# Side-chain changes in a nanobody designed against a YchJ family protein

Target, a YchJ family protein from Thalassolituus: MARLESSCDSGPCLCPCDSGVAYSECCERYHSGTPAPTPEALMRSRYSAFAMEKSDYLLATWHRDYRPQSLELAADTRWTALSILSTEQGDAVGRVHFVATFCEAGEWLQLEEKSRFEKDGQRWYYLAGEADFRPFSPGRNDPCPCGSDKKWKKCCGR

Starting nanobody, numbered sequentially: QVQLVESGGGLVQAGGSLRLSCAASGFPFRLYDHHWYRQAPGKEREWVAAIISIAREIHYADSVKGRFTISRDNAKNTVYLQMNSLKPEDTAVYYCNVYRKSLRDEPEDYWGQGTQVTVSA

The predicted pose of the binder on its target:
């Protein structure tokens, strides 16, 4: 019980995937074994898994022909926002275009990726993505990318 | 002014080990894909191992799986290749490479000068 305040301060424990819904009502079911029903749902569940360092889930949802031998997840990476720009879904193939915001080693960055997915049986799998990363510099009066509801200049940009 | 400097090559007997290093500067180190390639005399350059950027995916060519380990130290901007159980077939010039495919721009692709690895029977 020592971490009640750190996990769920005064509100629901929101899903890391930035859906606005509690984790228990969002990505938890997929992390627990339920197949993600769409490429977007899978992508969101994998984003949550990156944020929660669930390496086994990430490897298990990777298409076997593209799956790496291992992952080196950094504990000091903070993923704070996810924007889905577009999705495309056919019967057995899918694509998701997204922008994710994170902080690592004191630098704020955005990852933009066009990800490809395939359905095999009842399950969608991640294949690969075309991606780049760019430094992210909010304006002084923009919302802080950490999710605090404060302006940048009064939060992480001090 | 991207710079990639390999070191750690040399002569070693079969069954031995070497650790290659690639010291990097002039780019945002942990945002790029990091590769090792090698080229034996008279052969085409072949891919050996990679750390793919943010997902930190680690991949190996079949010929080196279980024997080679790629790693990196973000604080020192250095990529390593630990090579164990070396065979004469591993004799080559080893190159470090950094790669970034942009969604909008031409790919960025930078190479070091290479370091010789020679494995004697």
């Amino acid at each position: 019980m020592a971490r009640l305040e750190s996990s769920c301060d005064s509100g629901p424990c929101l899903c890391p995937c930035d859906s606005g819904v509690a984790y228990s009502e969002c990505c938890e079911r997929y992390h627990s074994g339920t197949p993600a029903p769409t490429p977007e749902a899978l992508m969101r569940s994998r984003y949550s898994a990156f944020a929660m360092e669930k390496s086994d889930y990430l490897l298990a949802t990777w298409h076997r022909d593209y799956r790496p031998q291992s992952l080196e997840l950094a504990a000091d990476t903070r993923w704070t926002a996810l924007s889905i720009l577009s999705t495309e879904q056919g019967d057995a193939v899918g694509r998701v275009h997204f922008v994710a915001t994170f902080c690592e080693a004191g630098e704020w960055l955005q990852l933009e990726e066009k990800s490809r997915f395939e359905k095999d049986g009842q399950r969608w799998y991640y294949l690969a993505g075309e991606a780049d990363f760019r430094p992210f510099s909010p304006g002084r009066n923009d919302p802080c990318p950490c999710g605090s509801d404060k302006k940048w200049k009064k939060c992480c940009g001090r | 002014q991207v710079q990639l400097v390999e070191s750690g090559g040399g002569l070693v007997q079969a069954g031995g080990s070497l650790r290659l290093s690639c010291a990097a500067s002039g780019f945002p180190f942990r945002l790029y894909d990091h590769h090792w390639y090698r080229q034996a005399p008279g052969k085409e350059r072949e891919w050996v191992a990679a750390i793919i950027s943010i997902a930190r995916e680690i991949h190996y060519a079949d010929s080196v799986k279980g024997r080679f380990t790629i790693s990196r130290d973000n604080a020192k901007n250095t990529v390593y290749l630990q090579m164990n159980s070396l065979k004469p077939e591993d004799t080559a010039v080893y190159y470090c490479n950094v790669y970034r495919k942009s969604l909008r721009d031409e790919p960025e692709d930078y190479w070091g000068q290479g370091t010789q690895v020679t494995v004697s029977a």

All structures and outcomes were computed predictions, not measurements.

## Round 1: S53D and L103Y

With S53D and L103Y, the modelled complex seemed more loosely bound. In CDR2, Asp53 still lay against target Phe133. In CDR3, Leu103 had contacted target Glu112, Lys114, Glu130 and Asp132, whereas Tyr103 kept only Asp132 and lost the backbone hydrogen bond to it, suggesting that the ring fitted poorly. Neither change was kept.

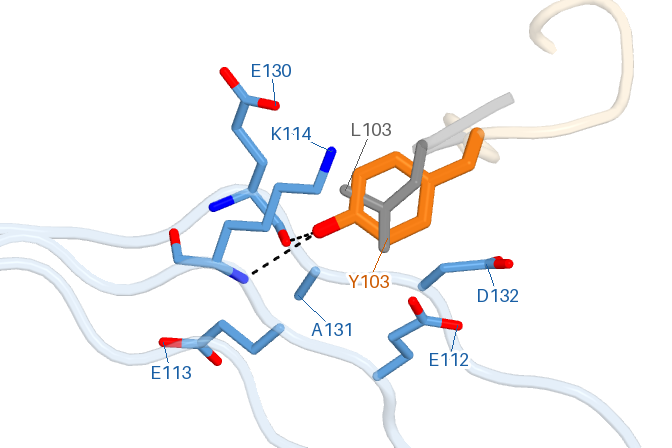
L103Y, with the old side chain gray, the new one orange, and target residues including Glu112, Lys114 and Asp132 blue. Each close-up shows one of several predicted models, with close polar atoms joined by dashes; the text follows the consensus of the predictions, so the two can differ.

## Round 2: R56K and L103K

The predicted effect of R56K and L103K on binding was detrimental. Lys56 in CDR2 preserved arginine's backbone hydrogen bond to target Glu72 and salt bridge to target Glu104. Lys103 paired with target Glu112 but gave up Lys114, Glu130 and the backbone bond to Asp132, perhaps a poor trade. Both changes were dropped.

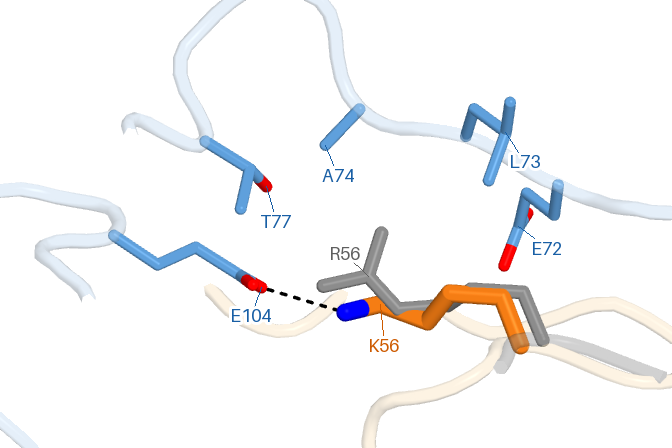
R56K with target Glu72 and Glu104.

## Round 3: E57W and K101R

The sequence containing E57W and K101R was predicted to bind far more loosely and was discarded. Glu57 in CDR2 had rested against target Trp62, Pro68 and Leu71, and Lys101 in CDR3 had paired with target Glu130. The variant could not be placed reliably, so contacts could not explain the result.

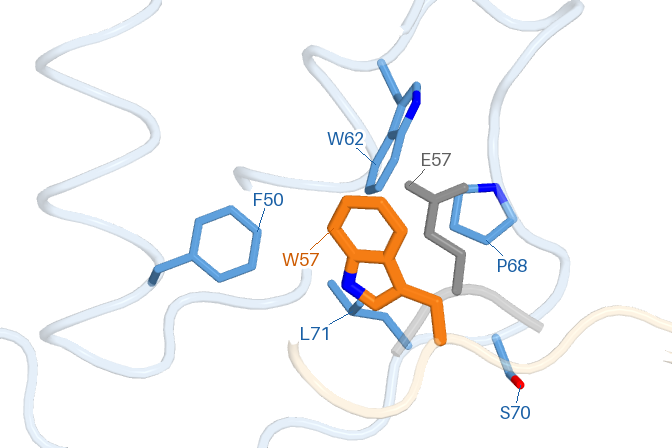
E57W with target Trp62, Pro68 and Leu71.

## Round 4: L31Y and L103T

The L31Y/L103T variant showed poorer predicted binding. In CDR1, Tyr31 added target Leu109 and Pro135 to leucine's contact with Phe133. The shorter Thr103 held only target Asp132, and its lost reach may have outweighed that gain. The starting design stood.

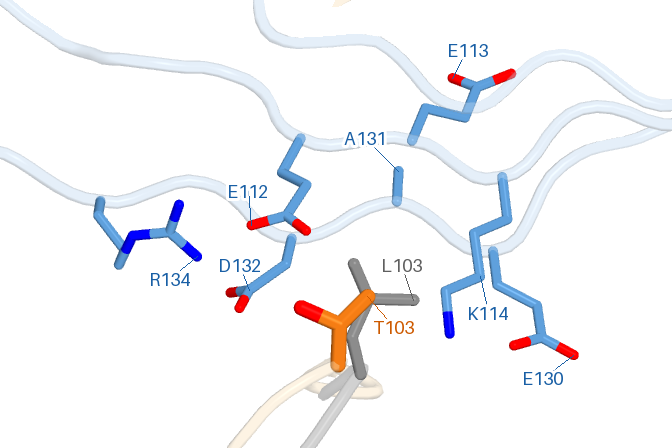
L103T with target Glu112, Lys114, Glu130 and Asp132.

## Round 5: A55L and R100K

With A55L and R100K, the modelled complex seemed more tightly bound, and this became the best design so far. In CDR2, Ala55 had touched only target Phe50; Leu55 also reached Trp79 and Phe133, although binder Ile54 lost Trp79. In CDR3, Lys100 retained arginine's hydrogen bond to the target Phe133 backbone and added a salt bridge to Asp132. Either fuller hydrophobic packing or the new charge pair could have helped.

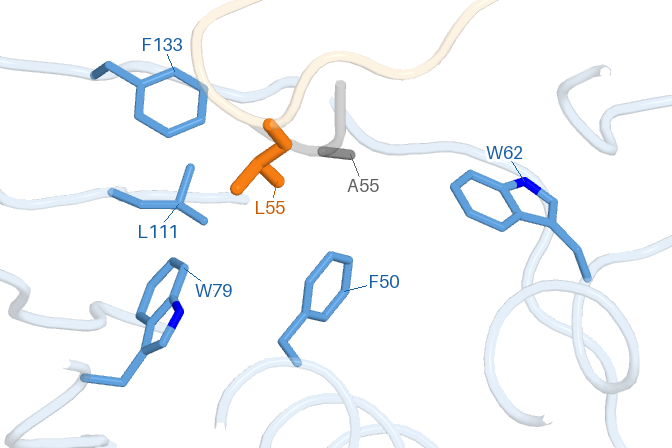
A55L with target Phe50, Trp79 and Phe133.

## Round 6: S53A and E57G

The computed effect of S53A and E57G on binding was unfavorable, and the pair was dropped. Ala53 stayed against target Phe133, but Gly57 lost target Trp62 and only grazed Pro68 and Leu71. Glutamate's methylene groups had probably supplied useful packing on this nonpolar surface.

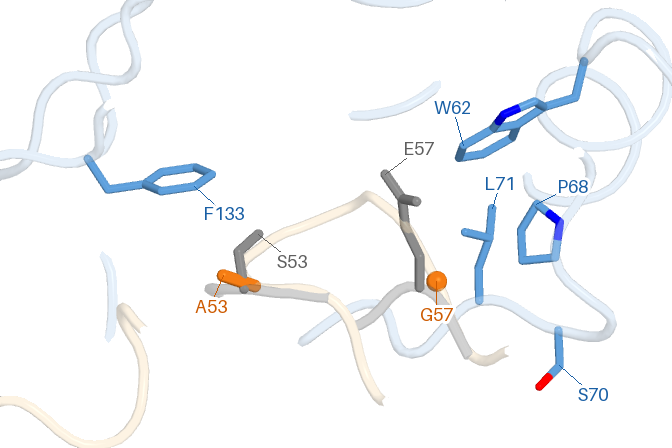
E57G and S53A with target Trp62, Pro68, Leu71 and Phe133.

## Round 7: S53F and S102V

The sequence containing S53F and S102V was predicted to bind more loosely and was set aside. Phe53 reached target Phe102 as well as Phe133, but binder Leu55 lost target Trp79 and Phe133, as though the ring had displaced it. In CDR3, Val102, like serine, merely brushed target Asp132.

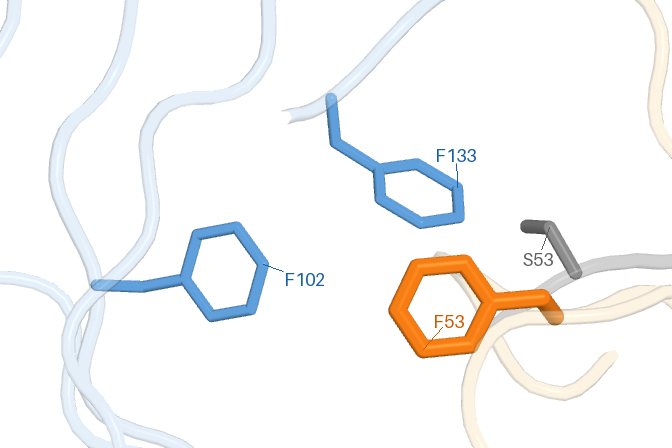
S53F with target Phe102 and Phe133.

## Round 8: I54W and K100L

The I54W/K100L variant showed weaker predicted binding and was not retained. Ile54 had lain against target Phe102, Leu109 and Phe133; the bulkier Trp54 instead met Leu111, Glu113 and Ala131, while binder Leu55 lost target Trp79 and Phe133. Leu100 could form neither of lysine's polar bonds and made no lasting contact.

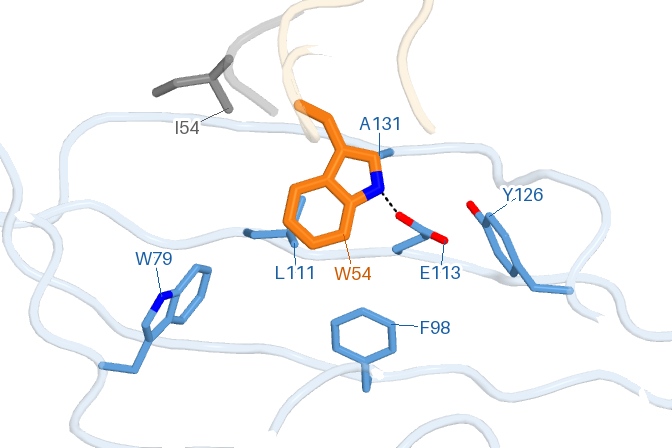
I54W, with the old binder laid onto the new pose, near target Leu111, Glu113 and Ala131.

## Round 9: S53A and R56G

With S53A and R56G, the modelled complex seemed more tightly bound, and both changes were carried forward. Ala53 remained against target Phe133. Gly56 lost arginine's packing on target Glu72 but kept the backbone hydrogen bond, and the binder's framework Arg72 now formed a salt bridge with that glutamate. Removing the long side chain may have made room, though its contribution was not isolated.

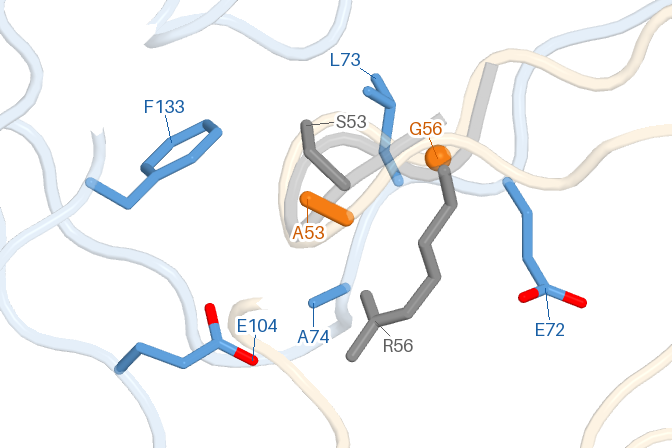
R56G and S53A with target Glu72, Glu104 and Phe133.

## Round 10: K100L and S102R

The predicted effect of K100L and S102R on binding was detrimental, so neither was kept. Leu100 again lost lysine's bonds to target Asp132 and Phe133. Arg102 took over the Asp132 salt bridge, but binder Leu103 lost its backbone bond to that residue. Moving the positive charge along CDR3 apparently did not replace the original network.

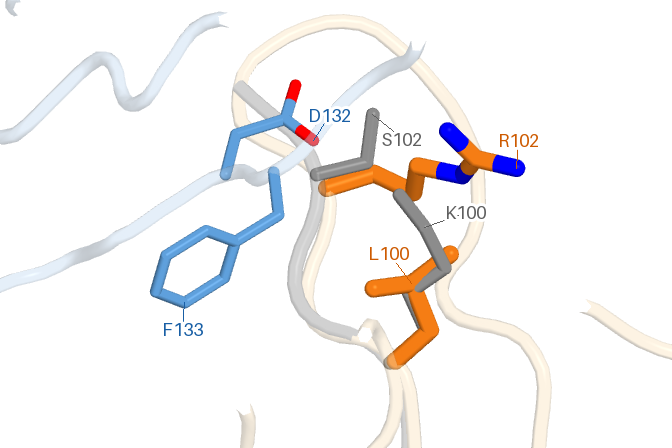
K100L and S102R with target Asp132 and Phe133.

## Round 11: R30K and G56L

The sequence containing R30K and G56L was predicted to bind more loosely and was dropped. In CDR1, Lys30 formed salt bridges with target Glu104 and Glu107, where arginine had bridged only to Glu107. Leu56 touched target Glu72, but the backbone bond and the salt bridge from binder Arg72 both disappeared, a plausible cause of the decline.

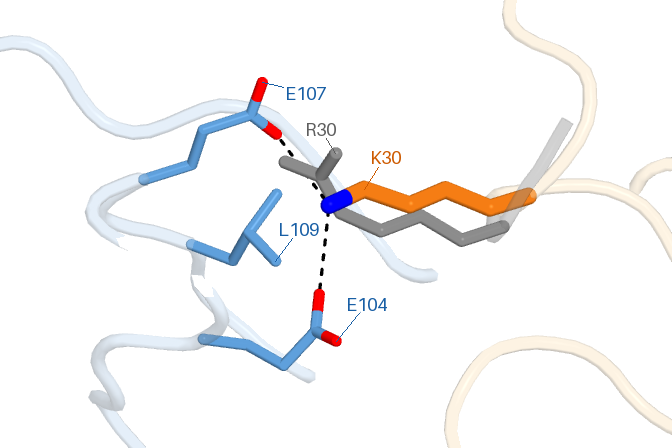
R30K with target Glu104 and Glu107.

## Round 12: L55A and K100Y

The L55A/K100Y variant showed poorer predicted binding and was discarded. Ala55 gave up target Trp79 and Phe133, keeping Phe50, although binder Ile54 regained Trp79. Tyr100 hydrogen-bonded to the target Phe133 backbone but had no charge to pair with Asp132. The gains of round 5 were thus removed together, leaving their shares unresolved.

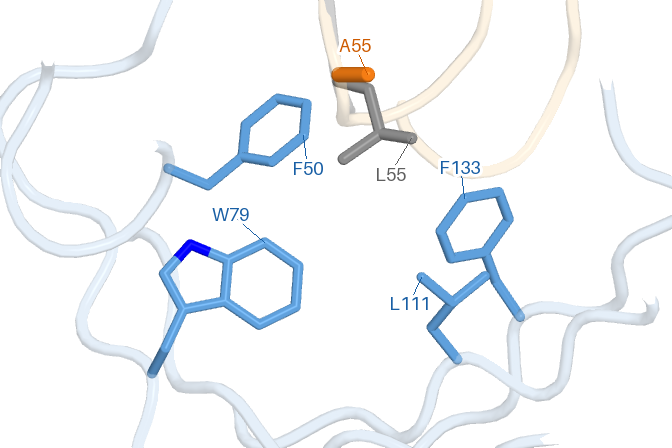
L55A with target Phe50, Trp79 and Phe133.

## Round 13: L103V and R104L

With L103V and R104L, the modelled complex seemed more loosely bound, and the best design so far was unchanged. Val103 held target Asp132 but fell short of Glu112 and Lys114. In CDR3, Arg104 had paired with target Glu112 while lying near the like-charged Arg134; Leu104 made no stable contact. Both changes therefore withdrew contact from target Glu112.

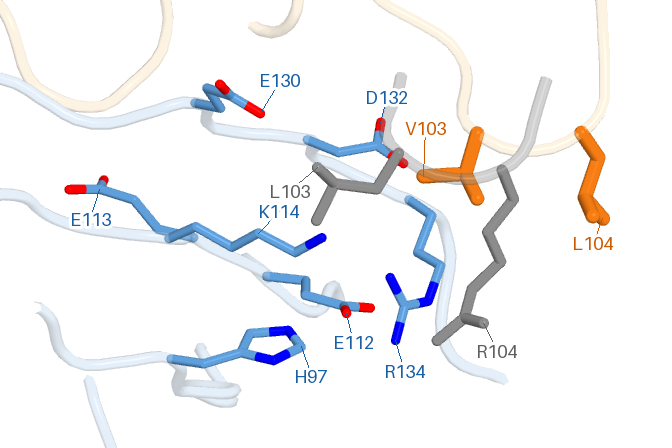
L103V and R104L with target Glu112, Lys114, Asp132 and Arg134.

## Round 14: R30E and L103I

The computed effect of R30E and L103I on binding was strongly detrimental, and both were dropped. Glu30 lost the salt bridge to target Glu107 and placed a negative charge near target Glu104, probably causing repulsion. Ile103 kept target Glu112 and Asp132 but missed Lys114.

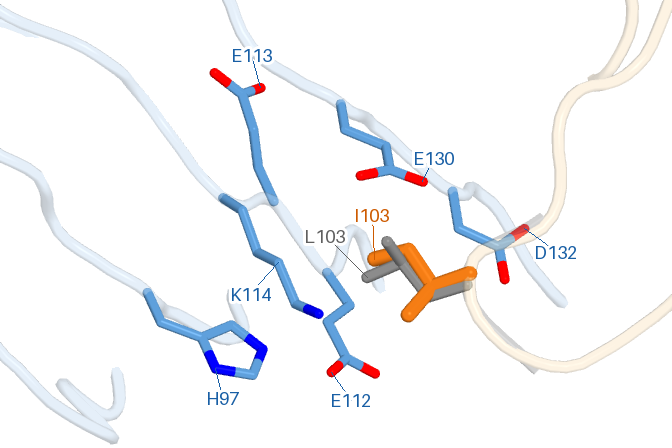
L103I with target Glu112, Lys114 and Asp132.

## Round 15: K101E and R104Y

The sequence containing K101E and R104Y was predicted to bind more tightly and became the best design so far. Tyr104 lay against target Glu112 and hydrogen-bonded to it, replacing the salt bridge while removing the positive charge near target Arg134. Glu101 kept lysine's packing on target Glu130 and Ala131 but brought like charges together. Tyrosine therefore seemed the likelier source of the gain, though it was not tested alone.

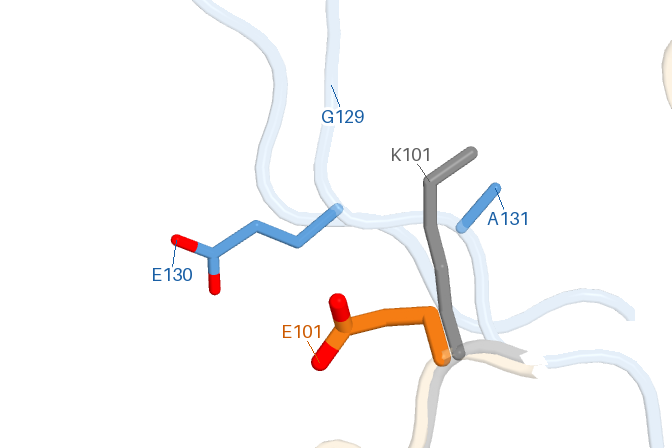
K101E with target Glu130 and Ala131.

## Round 16: L31H and Y104N

The L31H/Y104N variant showed weaker predicted binding and was not kept. His31 preserved leucine's contact with target Leu109 and added Pro135. Asn104, although polar, was apparently too short to hold target Glu112 as tyrosine had.

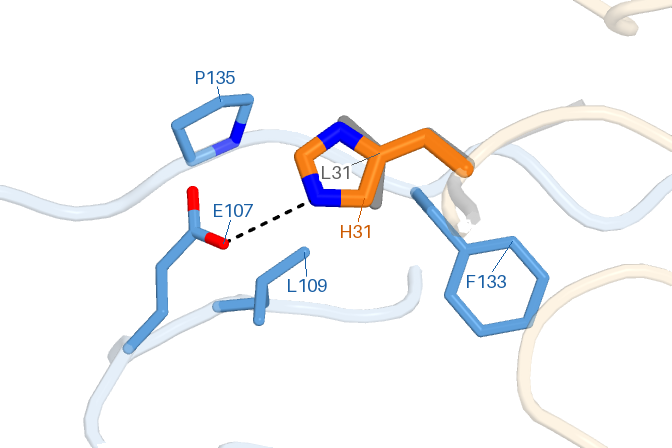
L31H with target Leu109 and Pro135.

## Round 17: R30N and S102A

With R30N and S102A, the modelled complex seemed about as tightly bound, and the best design so far stood. Asn30 lost the salt bridge to target Glu107 and only skimmed Glu104, while Ala102, like serine, hardly met target Asp132. The salt bridge thus appeared dispensable.

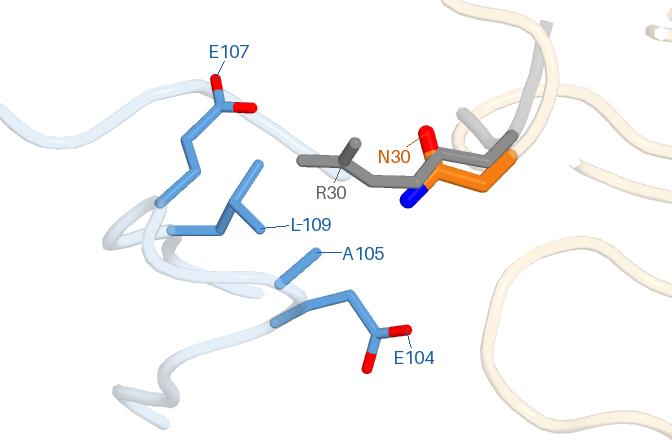
R30N with target Glu104 and Glu107.

## Round 18: I54R and I58G

The predicted effect of I54R and I58G on binding was unfavorable, and neither was retained. Arg54 left target Phe102, Glu104 and Phe133 for Leu111, a salt bridge with Glu113 and a hydrogen bond to Tyr126. Binder Leu55 again lost target Trp79 and Phe133, suggesting that the polar gains cost hydrophobic packing. Gly58 kept isoleucine's backbone bonds to target Gln69 and Ser70.

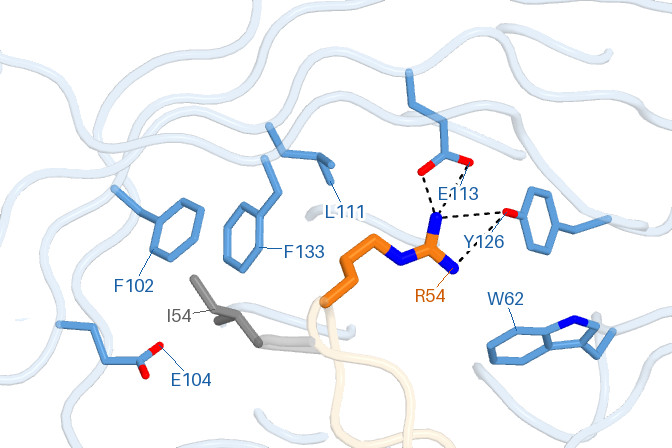
I54R with target Phe102, Glu113, Tyr126 and Phe133.

## The final design

The best design overall, from round 15, carried S53A, A55L, R56G, R100K, K101E and R104Y. Its interface was modelled with confidence, and it was predicted to bind far better than the starting nanobody.

Final sequence: QVQLVESGGGLVQAGGSLRLSCAASGFPFRLYDHHWYRQAPGKEREWVAAIIAILGEIHYADSVKGRFTISRDNAKNTVYLQMNSLKPEDTAVYYCNVYKESLYDEPEDYWGQGTQVTVSA

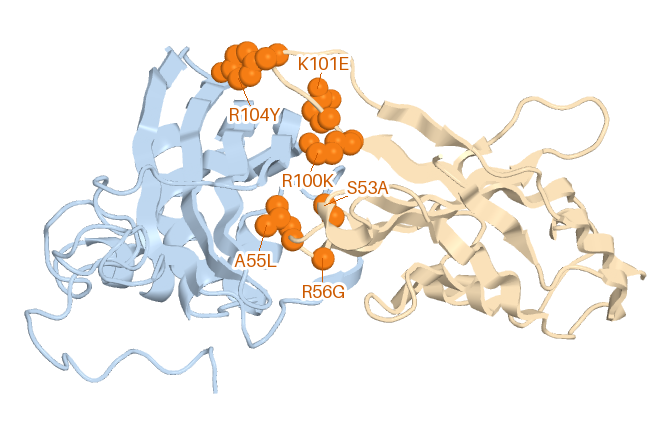
The final complex, with the target pale blue, the binder pale orange and side chains that differ from the start as orange spheres.

## What the predictions favored

Because changes came in pairs, these preferences were inferred. In CDR2, the predictions favored a small residue at 53 and aliphatic Ile54 and Leu55 against target Phe50, Trp79, Phe102 and Phe133. They also favored backbone hydrogen bonds from Gly56 and Ile58 to target Glu72, Gln69 and Ser70, with Glu57 covering Trp62, Pro68 and Leu71. Bulky replacements at 53 or 54 accompanied loss of Leu55's packing and are best avoided.

In CDR3, they favored positively charged Lys100 beside target Asp132, Leu103 spanning target Glu112, Lys114 and Asp132, and a long, neutral hydrogen-bond donor, tyrosine, at 104. Every replacement of Leu103 lost target Lys114 and belonged to a design predicted to bind less well, as did the uncharged replacements at 100. In CDR1, position 30 tolerated neutral asparagine, but the predictions argued against a negative charge there, beside target Glu104 and Glu107.